# Mutations in a minibinder against an Iodidimonas nitroreducens GST C-terminal domain-containing protein

The binder covered a largely helical surface of the target, a GST C-terminal domain-containing protein from Iodidimonas nitroreducens, where aromatic and aliphatic side chains lay among polar and charged ones. Nothing was measured in the laboratory: every structure and outcome below was computed.

Target sequence: MVIVESHDIIRYLDDHFPGPKLMPASHDEAARIRPWMELGDALQMSIKSLTYDRLFRDKFPPTEEKCAFYAAHQRNPDLVAFYRRFLDGFDPEDLKHYDEAVADFLARTNDQLGKTAWLAGDAITLADFSAVVNVHRATKLGHDLAAYPATLAWYETIEARPSFHQAITSYVP

Starting binder, 68 residues: MLKKIIKSAEFILDRPLTPKQKELVAKKAKKALEEGYIFEDYYDIFKFALGVVYAIRPELAKEDEENN

In silico complex, binder last:
Amino acid sequence: MVIVESHDIIRYLDDHFPGPKLMPASHDEAARIRPWMELGDALQMSIKSLTYDRLFRDKFPPTEEKCAFYAAHQRNPDLVAFYRRFLDGFDPEDLKHYDEAVADFLARTNDQLGKTAWLAGDAITLADFSAVVNVHRATKLGHDLAAYPATLAWYETIEARPSFHQAITSYVP
Amino acid sequence: MLKKIIKSAEFILDRPLTPKQKELVAKKAKKALEEGYIFEDYYDIFKFALGVVYAIRPELAKEDEENN
């Protein structure tokens, strides 16, 4: 099985590993974390499609040869179809929908972060780490965090951590 | 690749992984590659590391208790 999309990643991990929790203090804390992780993973198709269209097309241009290779060797038909869409060009209405999904995600983080210091409450959790990679990618895709001031402040707090650049920004194609 | 996954996991945990934990990460990364997971850039690496940290939480909790 090829794991390329958020749904595939979630199913792979859920099938082989228990549900969410690193350092939840209570059942209530875990219940606040899980929805954010699910929302972040559900966004992955939108993020991936926009990334290929806007960031990867010049550096990793699609070719008929690559598409044929995936058709012959890729076990997941959804990934074969995805690469075909990348080669043929994504539907502009789909791209608009993907941008709206990213904006909605940013708005949801902004709303929550106006109420709590971190997405799941008063402490940083896996919910924040799941979200921050999507938020970072959203900025590379043209979404301006100035429109989401609570999200921006939260992002800057995470960005200030010394290892952030080693984990995220220093490995940008 | 594995070095980047470990760095991402250490960022998430805000602490270094033990050699035993690094071995678990390497095992899961090897299996994912055999099953066709593609690591195109930091996004895929970070998402995978998050999933690995999520998945090994019982092992991490046990080791934390032993170290405390």

Each step mutated the working design, meaning the best binder so far, and was compared with it.

## 1. Y42L and Y43D

In the prediction, Y42L with Y43D appeared to impair binding. Both tyrosines, in the binder's third helix, had packed on the target's Val133 and Arg137. Tyr42 had hydrogen-bonded to the target's His136 and Arg137, and Tyr43 to its Asn134. The mutant could not be placed reliably, but losing two rings and their hydroxyls plausibly explained the decline. The starting design was retained.

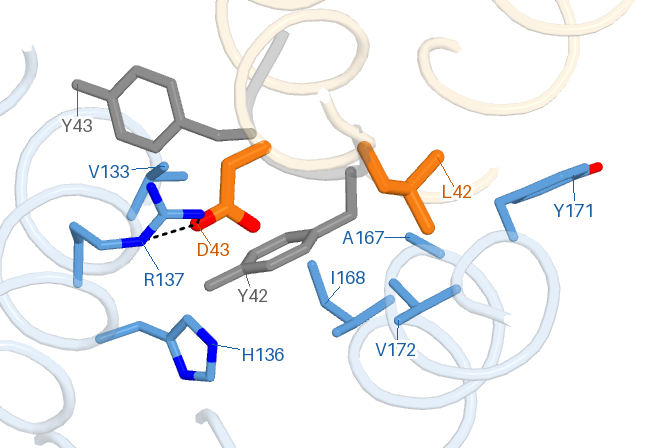
Y42L and Y43D near the target's Val133, His136 and Arg137, with old side chains gray, new ones orange and target residues blue. Each close-up shows one of several predicted models, with close polar atoms joined by dashes; a bond that most other predictions lack is treated as absent in the text.

## 2. K28W and K47R

The K28W, K47R mutant was classified as neutral for predicted affinity. In the second helix, Trp28 reached the target's Leu13 and Phe17, where lysine had made no lasting contact. In the third, Arg47 kept the salt bridge to the target's Asp41 and added hydrogen bonds to its Ser6 and Ser130. The binder shifted, the extra contacts brought no net gain, and neither mutation was kept.

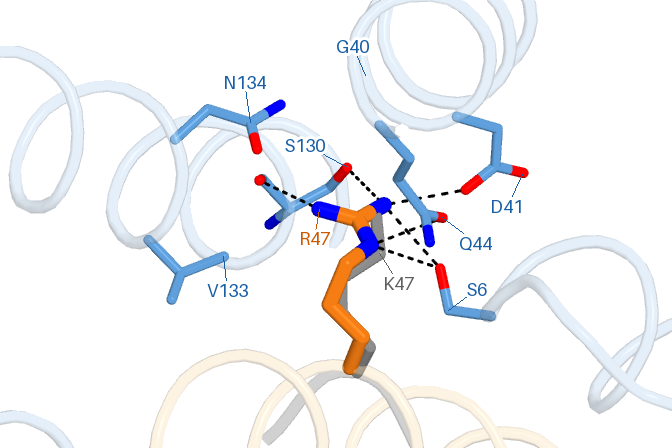
K47R with the target's Ser6, Asp41, Gln44 and Ser130.

## 3. E40M and L50I

For the target, E40M with L50I was predicted to be favorable. The binder's loop residue Glu40 had formed a salt bridge with the target's Lys48 and a hydrogen bond with its Tyr52. Methionine gave these up and lay against the target's Tyr52, Phe56 and Phe60 as the binder moved, suggesting that this aromatic patch suited a nonpolar chain. Ile50, in the third helix, kept the target's Ser130 but lost Met37. Their shares of the gain were unresolved, and both entered the working design.

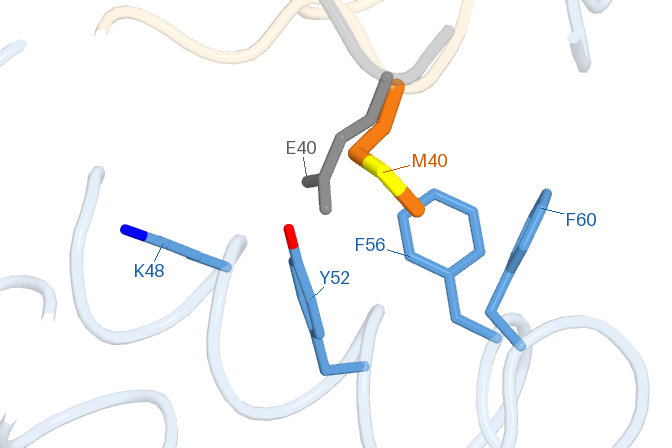
E40M with the target's Lys48, Tyr52, Phe56 and Phe60.

## 4. Y37E and F46L

With Y37E and F46L, the target was expected to be held about equally tightly. Binder loop position 37 made no persistent contact in either form. In the third helix, the smaller Leu46 kept the target's Val133 and Ile168 but lost Phe129 and Ala167. In the shifted complex, the binder's Asp14 gained a salt bridge to the target's Arg161, perhaps compensating. The pair was not adopted.

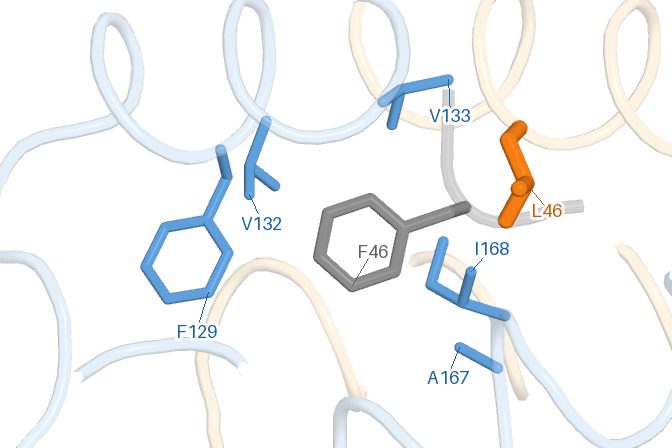
F46L with the target's Phe129, Val133, Ala167 and Ile168.

## 5. I45T and F46L

I45T with F46L appeared to impair predicted binding severely. The binder's Ile45 had rested on the target's Tyr171, beside the nonpolar patch under position 46, and no dependable arrangement emerged for the mutant. Since F46L had been tolerated in step 4, the likelier cause was the small, polar threonine, or the trimming of two neighboring hydrophobic side chains at once. Both were discarded.

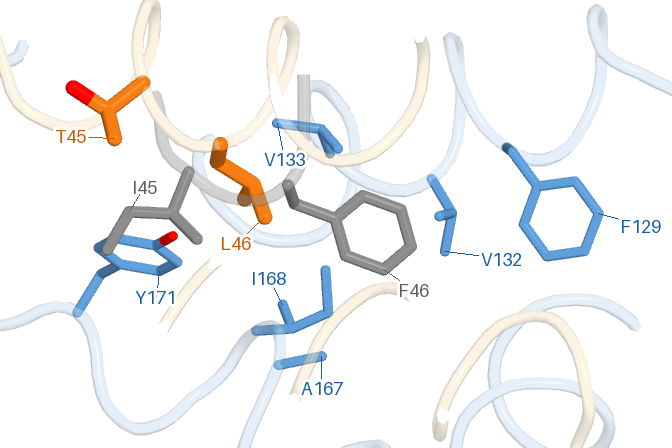
I45T and F46L near the target's Phe129, Val133, Ile168 and Tyr171.

## 6. M40D and Y43D

The M40D, Y43D mutant was classified as strongly affinity-reducing in the prediction. Short, charged aspartates replaced the binder's Met40, which had covered three target rings, and Tyr43, which had packed on the target's Ile47 and Val133. The mutant's position was uncertain, though carboxylates would be costly to bury against such surfaces. The working design was unchanged.

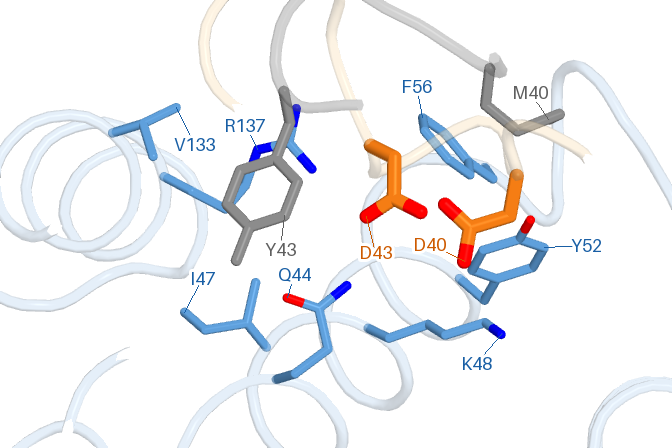
M40D and Y43D, laid onto the earlier design's pose, near the target's Ile47, Tyr52, Phe56 and Val133.

## 7. E35D and F46Y

The pairing of E35D and F46Y was computed to be favorable. The binder's Tyr46 still packed on the target's Phe129, Val133 and Ile168 and added a hydrogen bond to the Phe129 backbone, a natural use for a hydroxyl on an already seated ring. In the second helix, Glu35 had grazed the target's Gln74, whereas aspartate hydrogen-bonded to its Tyr12. The binder also repositioned, with Met40 leaving the target's Phe56 and Phe60, so no single contact could be credited. Both mutations were carried forward.

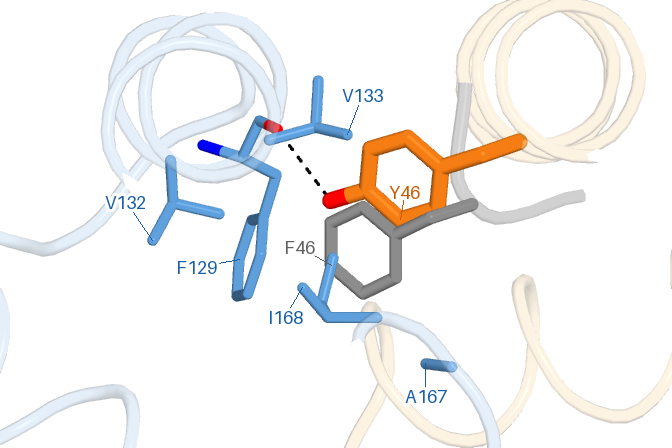
F46Y with the target's Phe129, Val133 and Ile168.

## 8. K4H, Y54I and E65A

On adopting K4H, Y54I and E65A, the binder was predicted to hold the target more tightly. His4, in the first helix, preserved packing on the target's Tyr171 and added a hydrogen bond to its Ala167 backbone. In the third helix, Ile54 kept only the target's Leu126, giving up tyrosine's contacts with Leu22, Met23 and Pro24. Position 65 had no regular target partner before or after. The contacts did not clearly account for the gain, and all three were kept.

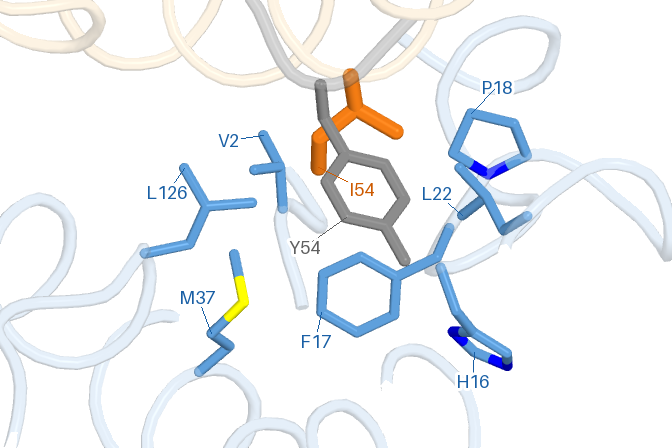
Y54I with the target's Leu22, Met37 and Leu126.

## 9. D14G, Y42F and V52I

D14G, Y42F and V52I together appeared to have no effect on modelled binding. Glycine removed the salt bridge from binder loop position 14 to the target's Arg161. The binder's Tyr42 by now packed only on the target's Tyr171; phenylalanine did likewise and added Val172. Ile52, in the third helix, lost a faint contact with the target's Leu13. The salt bridge and hydroxyl thus seemed dispensable, but the working design stayed.

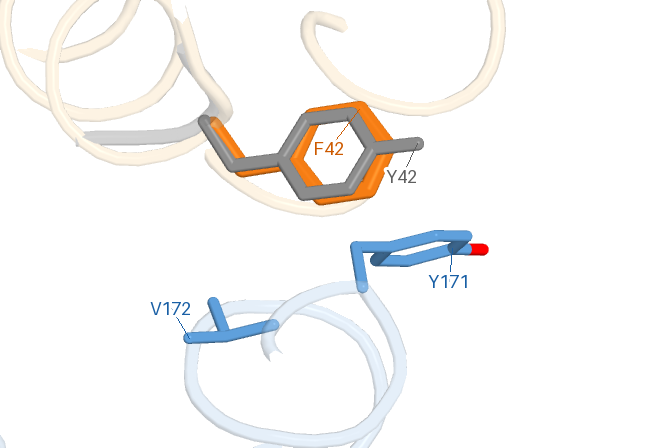
Y42F with the target's Tyr171 and Val172.

## 10. K28L and P58D

The K28L, P58D mutant fell into the affinity-reducing class of predictions. The binder's Leu28 reached the target's Leu13 and Phe17, as tryptophan had, and Asp58, in the third helix, newly brushed its Pro20 and Lys21. The binder shifted, and its loop residue Ile38 lost the target's Tyr70. That loss may have mattered, but the contacts offered little further explanation. Neither mutation was kept.

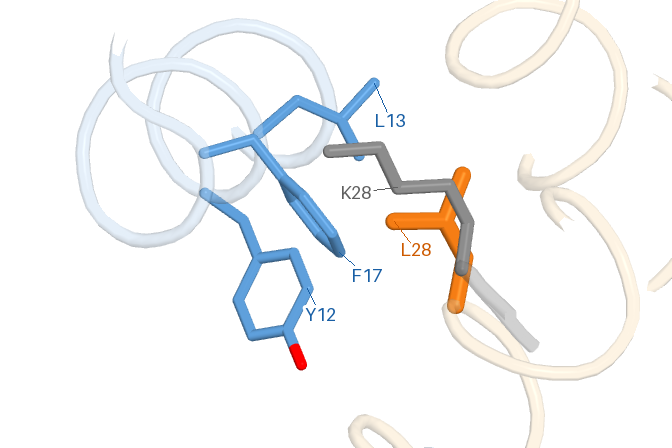
K28L with the target's Tyr12, Leu13 and Phe17.

## 11. I12M and Y43R

I12M with Y43R was predicted to be highly unfavorable. Met12, in the first helix, packed on the target's Phe129 just as isoleucine had. Arg43 still hydrogen-bonded to the target's Asn134, and added Gln44, but lost packing on Ile47 and Lys48 and put a positive charge near Arg137. The salt bridge from the binder's Lys47 to the target's Asp41 also disappeared. Repulsion and poorer packing at position 43 were the likelier causes, and the pair was dropped.

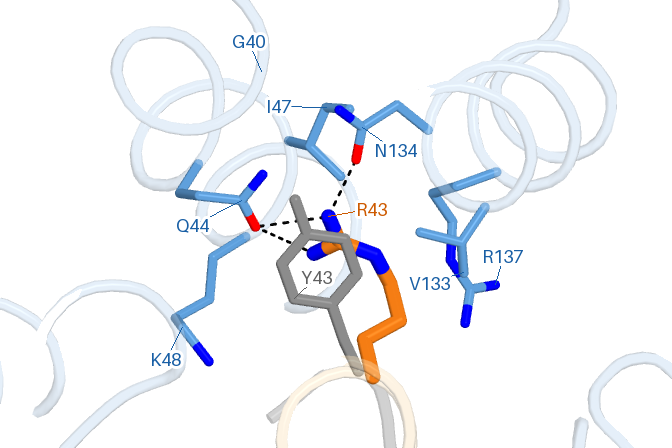
Y43R with the target's Gln44, Ile47, Asn134 and Arg137.

## 12. H4R, M40F and I54H

Had H4R, M40F and I54H been adopted, the target would have been held far more weakly, by prediction. The binder's Met40 had settled among the target's Tyr70, Leu79, Phe82 and Tyr83, but the rigid phenylalanine touched only Tyr52 and Tyr70, suggesting a poorer fit. Arg4 lost the hydrogen bond to the target's Ala167, while His54 stayed on its Leu126. As the binder moved, its own Asp41 parted from the target's Lys48 and Tyr52. None was retained.

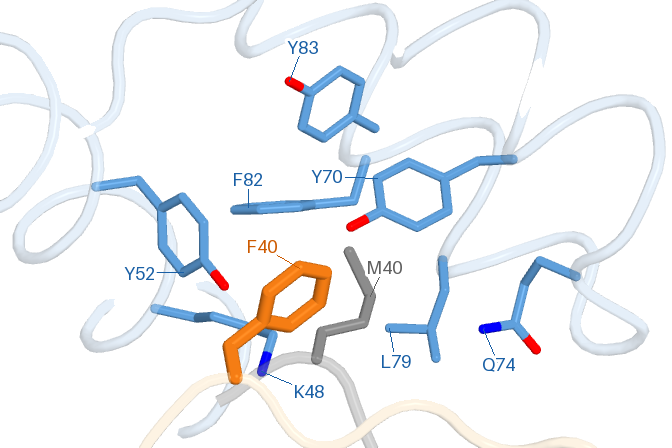
M40F with the target's Tyr52, Tyr70, Leu79, Phe82 and Tyr83.

## 13. F11E and I54V

F11E with I54V appeared to impair computed binding greatly. Phe11, in the binder's first helix, had occupied a mostly hydrophobic pocket that included the target's Phe129, Val132, Ile158, Phe164 and Ile168. Glutamate gained a salt bridge to the target's Arg161 but packed only on Ser163 and Phe164. In the shifted complex, Val54 exchanged the target's Leu126 for Leu22. Vacating the pocket probably cost most, and both mutations were set aside.

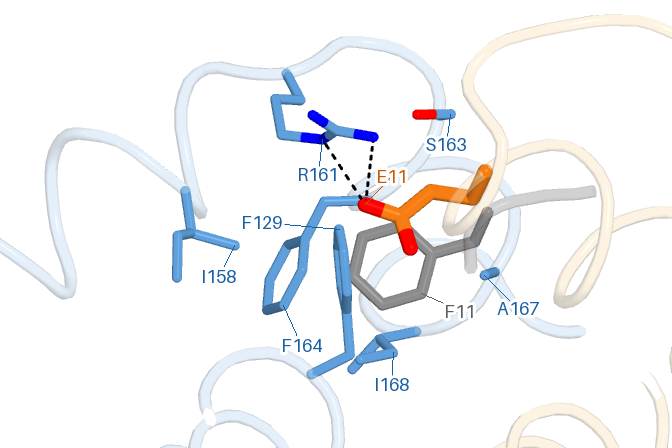
F11E with the target's Phe129, Ile158, Arg161 and Phe164.

## 14. M40F, Y43W and F48V

The M40F, Y43W, F48V mutant was classed as sharply lowering predicted affinity. The binder's Trp43 reproduced most of tyrosine's contacts, including the hydrogen bond to the target's Asn134, and Val48, in the third helix, lost only a marginal contact with its Leu13. Phe40, however, found no stable partner. The binder moved, and its Lys47 again lost the target's Asp41. Together with step 12, this pointed to M40F without isolating it. The working design stood.

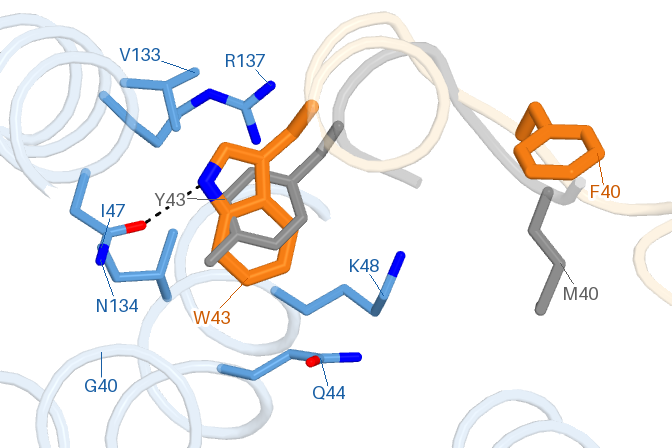
Y43W and M40F with the target's Gln44, Ile47, Lys48 and Asn134.

## 15. H4E and G51A

H4E with G51A had essentially no predicted effect. The binder's Glu4 lost the hydrogen bond to the target's Ala167 and only skimmed Tyr171, while the new methyl of Ala51, in the third helix, met the target's Ile9. Either the changes offset each other or both mattered little. They were not adopted.

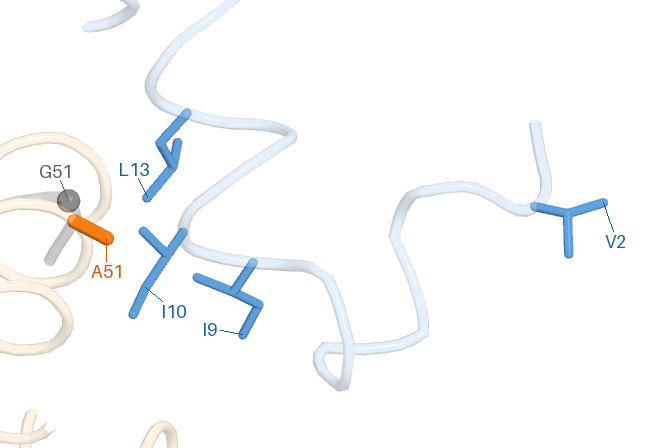
G51A with the target's Ile9, Ile10 and Leu13.

## The final design and the target's preferences

The best design came from step 8 and carried K4H, E35D, E40M, F46Y, L50I, Y54I and E65A. It was predicted to bind far better than the start, with a confidently modelled interface.

Final binder: MLKHIIKSAEFILDRPLTPKQKELVAKKAKKALEDGYIFMDYYDIYKFAIGVVIAIRPELAKEDAENN

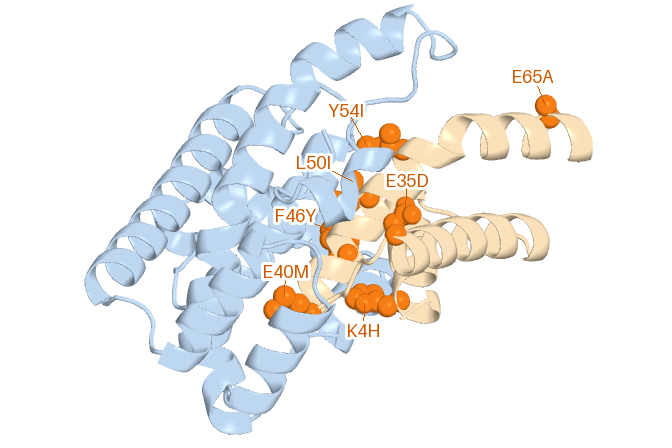
The final complex, with the target pale blue, the binder pale orange and side chains that differ from the start as orange spheres.

Because mutations were always combined, preferences at single positions remained inferences. The predictions favored four main binder anchors: Phe11 in the pocket around the target's Phe129 and Phe164; a flexible, nonpolar Met40 among its Tyr70, Leu79, Phe82 and Tyr83; Tyr43 across its Ile47 and Val133, hydrogen-bonded to Asn134; and Tyr46 on its Phe129 and Ile168, with a hydrogen bond to the backbone. Around these, the favored design placed Ile38 against the target's Tyr70 and His73, two aspartates against its Lys48, and a lysine against its Asp41.

The predictions disfavored variants with a charge at binder position 11 or 43, aspartate or phenylalanine at 40, or smaller side chains at both 45 and 46. Positions 4 and 14 seemed more forgiving, and added contacts from position 28 brought no evident benefit. Overall, the predictions favored well-fitted nonpolar and aromatic side chains on this surface, with hydrogen bonds added where they preserved the packing.